# Fitting a minibinder to a STAS domain

How can a small helical protein cover an oily surface while accommodating the charged and polar groups around it? That is the problem posed by this STAS domain-containing protein from the Rhizobium/Agrobacterium group, whose site mixes leucine, alanine and methionine with arginine, glutamine and acidic residues.

Target sequence: MTMITQTLPHETIALPQALTIRTVQTTRDQLLTGLSTGQAVVIDIPVDAEVDLSFIQLIEAARMSAQTNGQDLTLQSAAAGGVLSTLERSGFLTDMDPSARFFWLHER

Starting 72-residue minibinder: SKKEALKEIKKLIKKLETADYKEAIKIIRKIFRIAADNGLFGPELFNIIREIFKVLVEKGTFSKKDYELDNN

Predicted starting complex, target first:
């Protein structure tokens, strides 16, 4: 059972398939627009997205900023496909703190 | 302050020049924690990302494909 009501507003950000250093400015603008509402923000990343390390860096910055501001920022789904492979390839999963691990992998 | 945060971030980016793989990841995490704590989400964020890339690619820690650059 879960209560999904009109009184729990959230902003879903549907990211495009290209999530690389070539598009990082556009992605950042999407994130800031959603975060500026003060609502909970849910990020929807295409499983077949083209991802590089700049996207991981940007989302980590957004995650830490949301923590500092007490704002709720989550991934709609656990990292998969391009995002997961980039996290693994870059070594970002090594020694990841529990809150970061939950954010990215939905694991406890 | 933002100015002090940028100074610290520049120092950390310099440390990447001699960092090994695992240390580089820790430094990158610290850089973005400082940026987040100080609200550095304007043009400074893009400069920080690009400066990190330049250092890591030049020293061979990460490849250009890890940053998907098309300067060819």
């Amino acid at each position: 059972m879960t209560m999904i009501t009109q009184t729990l507003p959230h902003e879903t950000i549907a990211l495009p398939q290209a999530l690389t250093i070539r598009t990082v400015q556009t992605t950042r603008d999407q994130l800031l627009t959603g975060l500026s509402t003060g609502q909970a923000v849910v990020i929807d990343i295409p499983v077949d997205a083209e991802v590089d390390l700049s996207f991981i860096q940007l989302i980590e910055a957004a995650r830490m900023s949301a923590q500092t501001n007490g704002q709720d920022l989550t991934l709609q789904s656990a990292a998969a496909g391009g995002v997961l492979s980039t996290l693994e390839r870059s070594g970002f999963l090594t020694d990841m703190d529990p809150s970061a691990r939950f954010f990215w992998l939905h694991e406890r | 302050s933002k100015k002090e945060a940028l100074k610290e971030i520049k120092k950390l980016i310099k440390k990447l020049e001699t960092a090994d793989y695992k240390e580089a990841i820790k430094i990158i995490r610290k850089i973005f924690r400082i940026a987040a704590d100080n609200g550095l989400f304007g043009p400074e964020l893009f400069n920080i990302i690009r400066e990190i890339f330049k250092v890591l690619v030049e020293k061979g820690t990460f490849s250009k494909k890890d940053y998907e650059l098309d300067n060819n």

Each candidate makes substitutions in the best binder so far, called the baseline, and is compared with it. All structures and effects are computed predictions, plausible but untested by experiment.

## 1. E68->S

Binder loop residue E68 rests against target T20 and D52, hydrogen-bonds to D52 through its backbone, and lies near target E50. The predicted effect of serine is positive.

S68 keeps the packing, and its backbone now bonds to target R22. Removing a negative charge from an acidic neighborhood probably relieves repulsion. S68 enters the baseline.

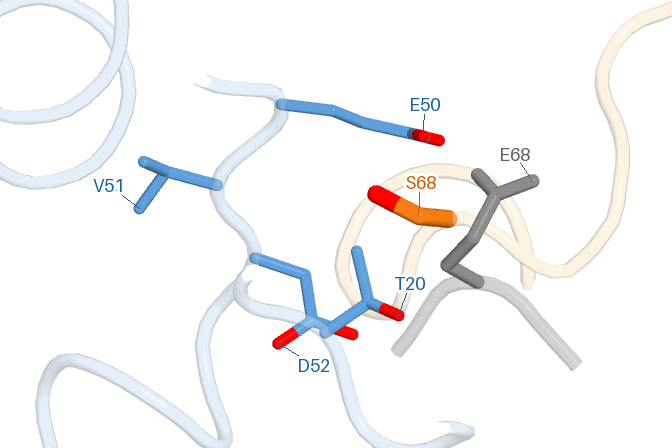
E68->S beside target T20, E50 and D52, with the old side chain gray, the new one orange and target residues blue. These views use one predicted model apiece and draw its polar contacts as dashes; the text follows the consensus of the predictions, so the two can differ.

## 2. I25->Y/S68->Y

I25, in binder helix 2, touches target G91 and F92, while S68 meets target T20, R22 and D52. The pair is expected to hurt severely, and the baseline stands.

The binder can no longer be placed reliably on the target. Either tyrosine may be too bulky, but their effects cannot be separated.

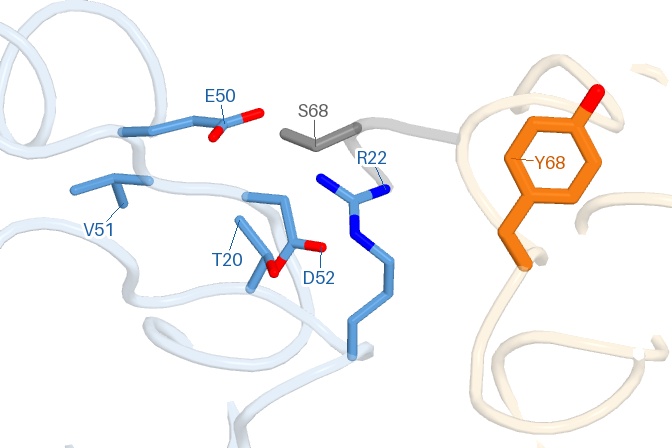
S68->Y near target T20, R22 and D52, with the variant laid onto the earlier pose.

## 3. F46->L

F46, in binder helix 3, lies against target V24 and Q25. The predicted effect is strongly positive.

Leucine retains both contacts and adds target R28. A smaller, branched hydrophobic side chain likely fits this helical surface better than a rigid ring. L46 is carried forward.

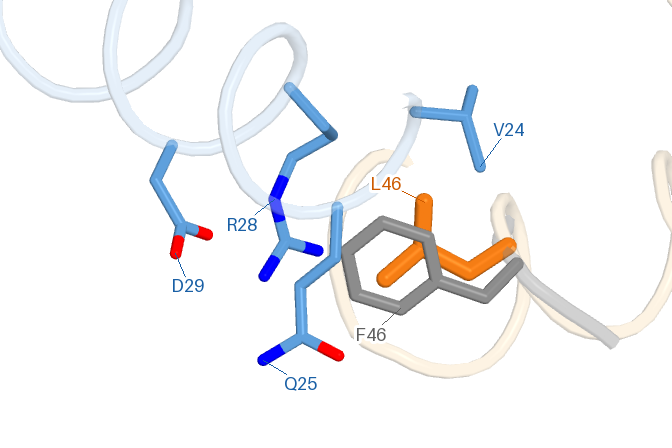
F46->L beside target V24, Q25 and R28.

## 4. F41->V

Binder loop residue F41 nestles among target R28, L31, L32, L35, A61 and A62, with a backbone hydrogen bond to R28. Valine is expected to hurt.

The bond survives, but the side chain reaches only target L32. Valine seems too short to cover this largely nonpolar patch, so F41 stays.

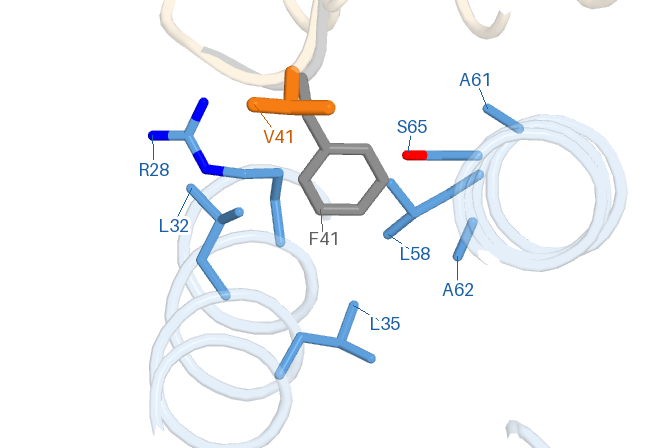
F41->V among target R28, L32, L35, A61 and A62.

## 5. Y21->K/F62->E

Y21, in binder helix 2, hydrogen-bonds to the backbone of target R89, S90 and G91. Binder loop residue F62 touches target L53 and S90. Together the substitutions are expected to help, and both join the baseline.

K21 only grazes target R89. E62 forms a salt bridge with that arginine and bonds to the backbone of target L53, though it approaches the like charge of target D52. The new polar contacts may outweigh the losses, but neither substitution can be credited alone.

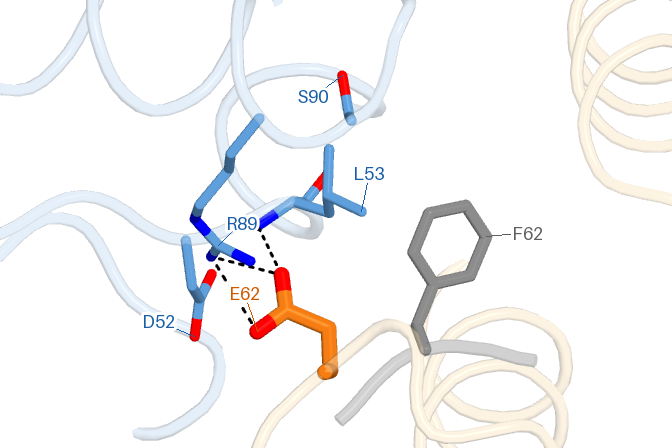
F62->E beside target D52, L53, R89 and S90.

## 6. I25->M

Binder I25 sits against target G91 and F92. The predicted effect of methionine is neutral.

M25 touches the same residues, suggesting that either aliphatic side chain can cover this target loop. The baseline keeps I25.

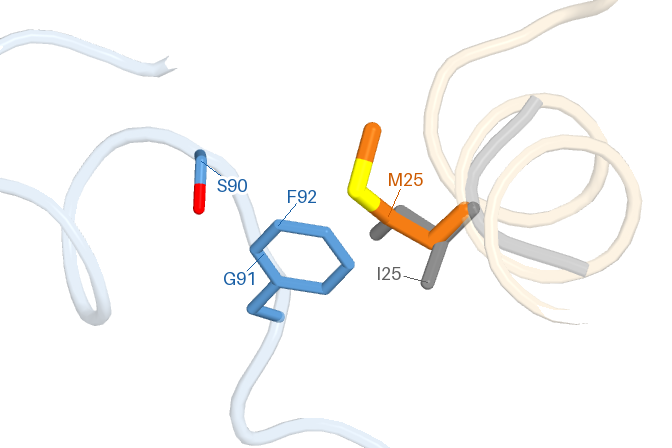
I25->M near target G91 and F92.

## 7. F32->W/I52->S

F32, in binder helix 2, contacts target Q57 and A61, and I52, in binder helix 3, also meets Q57. The predicted effect is strongly negative, so neither substitution is kept.

Both new residues hydrogen-bond to target Q57, and W32 trades target A61 for M64. These bonds may not repay the cost of fitting a larger ring or losing isoleucine's hydrophobic bulk.

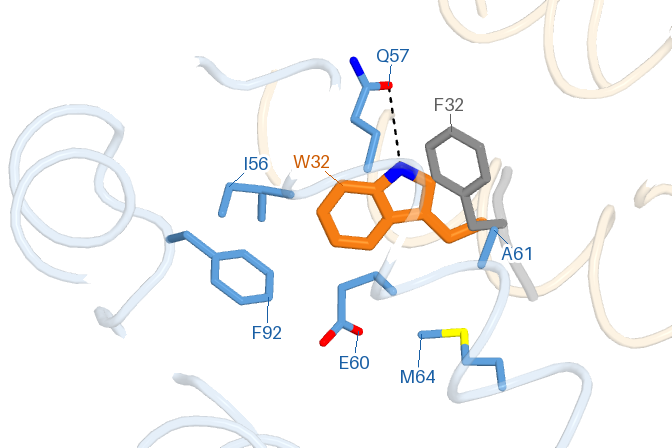
F32->W beside target Q57, A61 and M64.

## 8. L45->I

L45, in binder helix 3, touches target A61. Its isomer is expected to make little difference.

I45 preserves that contact, while nearby binder F41 gains packing with target L31, L58 and S65 but loses target L35 and its bond to target R28. These shifts may cancel out. L45 remains.

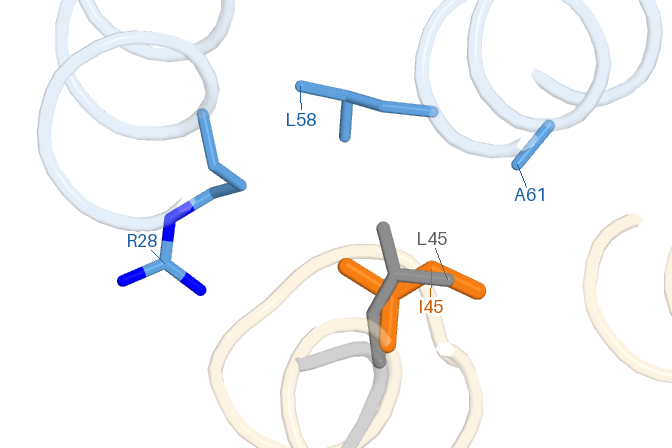
L45->I near target R28, L58 and A61.

## 9. G42->Q

The backbone of binder loop residue G42 hydrogen-bonds to target R28. Glutamine has a negative predicted effect.

Q42 reaches target L32, but the bond disappears and binder F41 loses target A61. Glycine's flexibility probably permits a loop shape that supports both interactions, and G42 is retained.

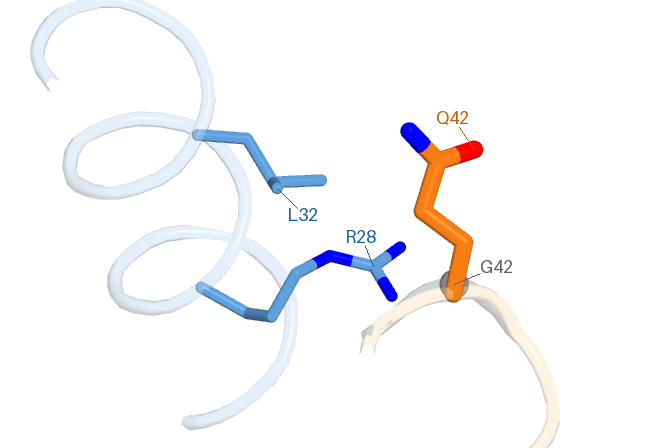
G42->Q beside target R28 and L32.

## 10. F53->W/S68->Q

F53, in binder helix 3, lies against target I21, D52 and S54, whereas S68 has no persistent target contact in this baseline. The combination is expected to hurt and is set aside.

W53 keeps the same partners and Q68 finds none. Binder I49 and I52 lose target Q57, and binder L56 loses target L53. Tryptophan may push its neighbors away, although glutamine could also contribute.

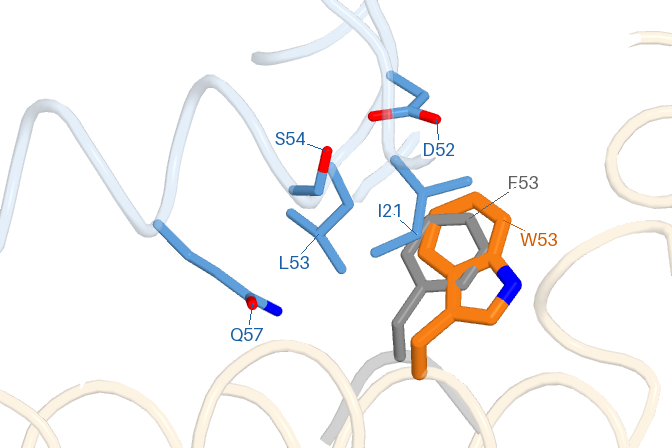
F53->W beside target I21, D52 and S54.

## 11. F32->L

Binder F32 covers target Q57 and A61. With leucine, the prediction is essentially unchanged.

L32 touches target Q57 and E60, while binder R33 comes near the like charge of target R63. A medium-sized hydrophobic residue appears sufficient, but the baseline keeps F32.

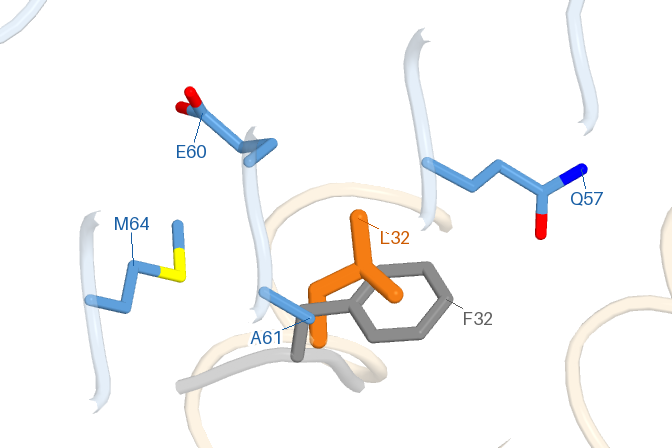
F32->L near target Q57, E60 and A61.

## 12. F32->L/S68->P

Binder F32 again starts against target Q57 and A61, and S68 lacks a stable partner. The predicted effect is neutral.

L32 again exchanges target A61 for E60, and proline makes no lasting contact. Both seem tolerated, though neither is adopted.

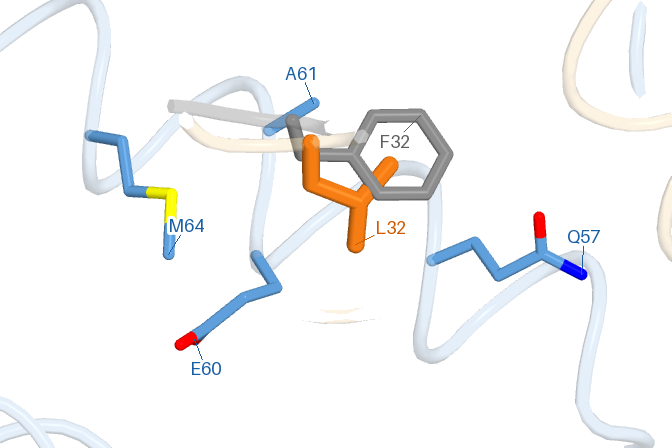
F32->L in the paired candidate, near target Q57, E60 and A61.

## 13. S68->P

This candidate changes only binder S68, currently without a firm target contact. Proline is expected neither to help nor to hurt.

P68 is likewise unengaged, and the loop apparently accepts its restricted backbone. S68 stays.

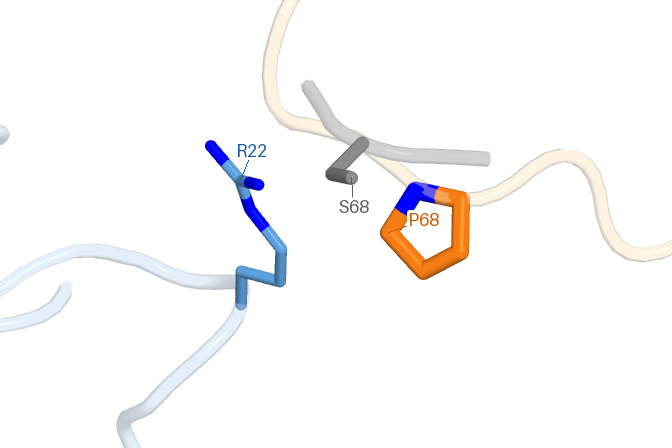
S68->P near target R22.

## 14. F41->A

Binder F41 spans target R28, L32, L35, A61 and A62. Alanine is expected to hurt greatly and is not retained.

A41 holds no consistent contact, even through its backbone, and the binder sits differently on the target. Together with the valine result, this suggests that the large ring anchors the interface.

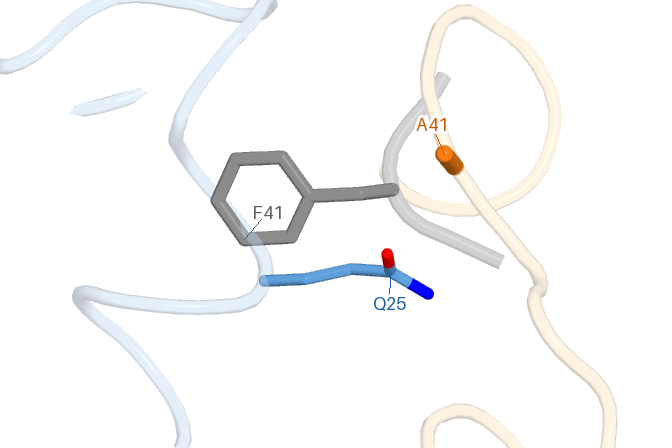
F41->A near target Q25, with the old binder laid onto the new pose.

## 15. K21->Q/R33->L

In binder helix 2, K21 brushes target R89, while R33 rests on target M64 and hydrogen-bonds to target Q67. The predicted effect is negative, leaving the baseline unchanged.

Q21 bonds to the backbone of target S90. L33 keeps the methionine contact but cannot bond to target Q67, and binder R29 loses its bond to target T94. The lost polar contacts may be responsible, though neither substitution is tested alone.

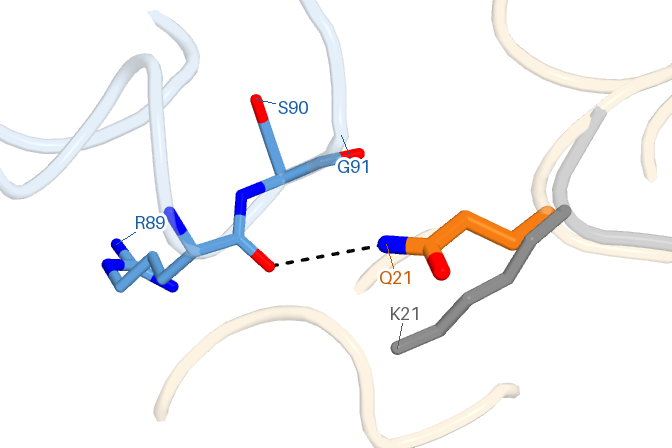
K21->Q beside target R89, S90 and G91.

## 16. K22->R

K22, in binder helix 2, has only marginal contact with target T94. Arginine's predicted effect is negligible.

Binder R22 forms a salt bridge with target D95, but at the interface's edge, competition from water may leave little net gain. K22 remains.

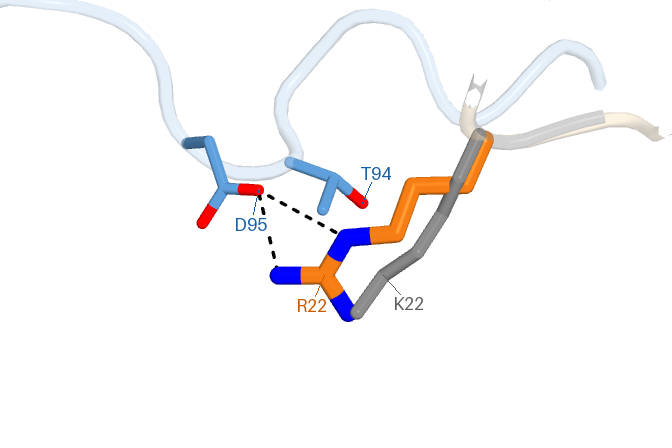
K22->R near target T94 and D95.

## 17. F53->A/E62->F

Binder F53 contacts target I21, D52 and S54. E62 pairs with target R89 and bonds to target L53, close to acidic D52. The predicted effect is positive, and both substitutions are kept.

A53 scarcely reaches target I21, while the restored F62 covers target L53 and S90. Binder D66 regains its backbone bond with target L53, and binder Y67 packs there again. Less crowding, less charge repulsion or a better-seated loop could each explain the gain.

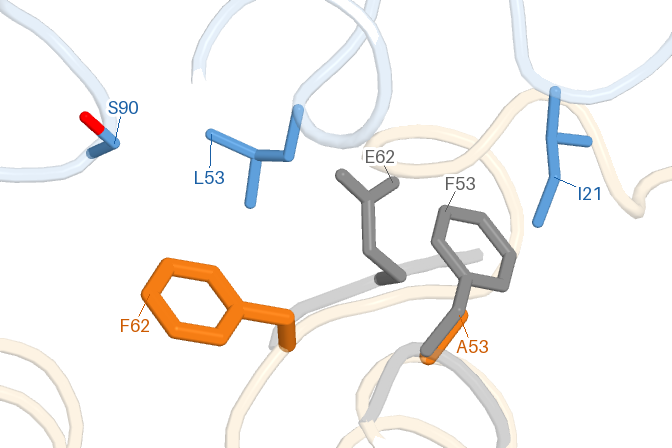
F53->A/E62->F near target I21, L53 and S90, with the old binder laid onto the new pose.

## 18. F32->S/Y67->L

Binder F32 touches target Q57 and A61. Binder loop residue Y67 lies across target L53, S54 and Q57, hydrogen-bonding to the last. These substitutions are expected to hurt, and neither is carried forward.

S32 touches only target M64, and L67 only target L53. Despite new contacts elsewhere, including binder I28 with target Q57, removing both rings from around that glutamine is the likely cost.

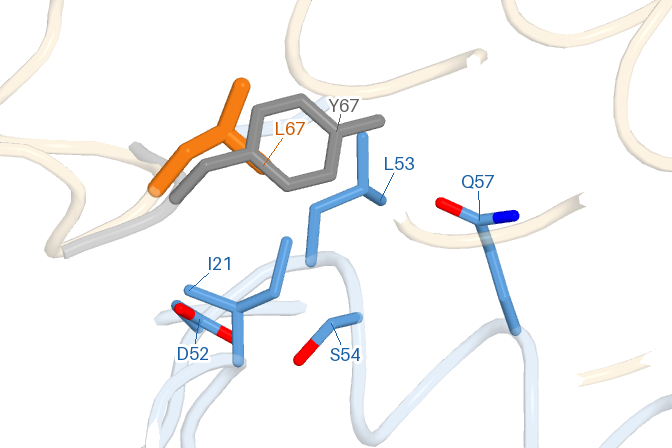
Y67->L beside target L53, S54 and Q57.

## What this target favors

Candidate 17 is the best design, with a strongly positive predicted effect relative to the start. Its net substitutions are Y21->K/F46->L/F53->A/E68->S.

Final sequence: SKKEALKEIKKLIKKLETADKKEAIKIIRKIFRIAADNGLFGPELLNIIREIAKVLVEKGTFSKKDYSLDNN

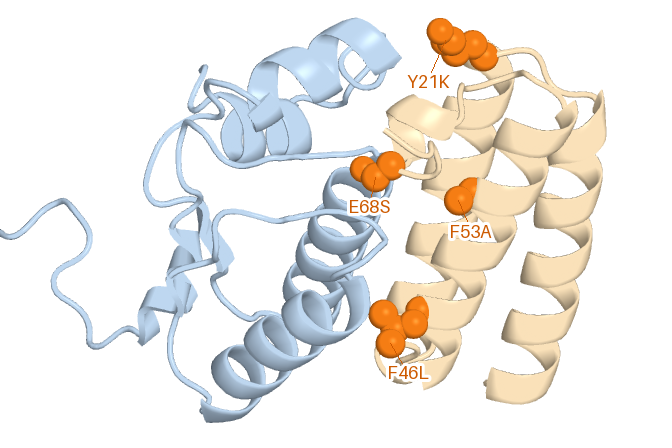
The final complex, with the target pale blue, the binder pale orange and side chains that differ from the start as orange spheres.

The predictions favor a hydrophobic center with carefully sized binder side chains: a large ring at 41, glycine beside it at 42, and leucine at 46. Position 25 accepts isoleucine or methionine, and 32 accepts phenylalanine or leucine. Around target L53 and Q57, the favored arrangement uses binder F62, D66 and Y67, while binder R29 and R33 supply hydrogen bonds farther out. Support for K21, R33, A53, F62 and Y67 comes from paired substitutions, so their individual value is less certain.

The predictions disfavor shrinking binder position 41, placing glutamine at 42, or putting glutamate at 68 near target E50, where serine or proline fares better. More tentatively, they discourage tyrosine at 25 or 68 and tryptophan at 32 or 53. On this modelled surface, an added hydrogen bond or salt bridge is no assurance of improvement, so preserving the existing packing comes first.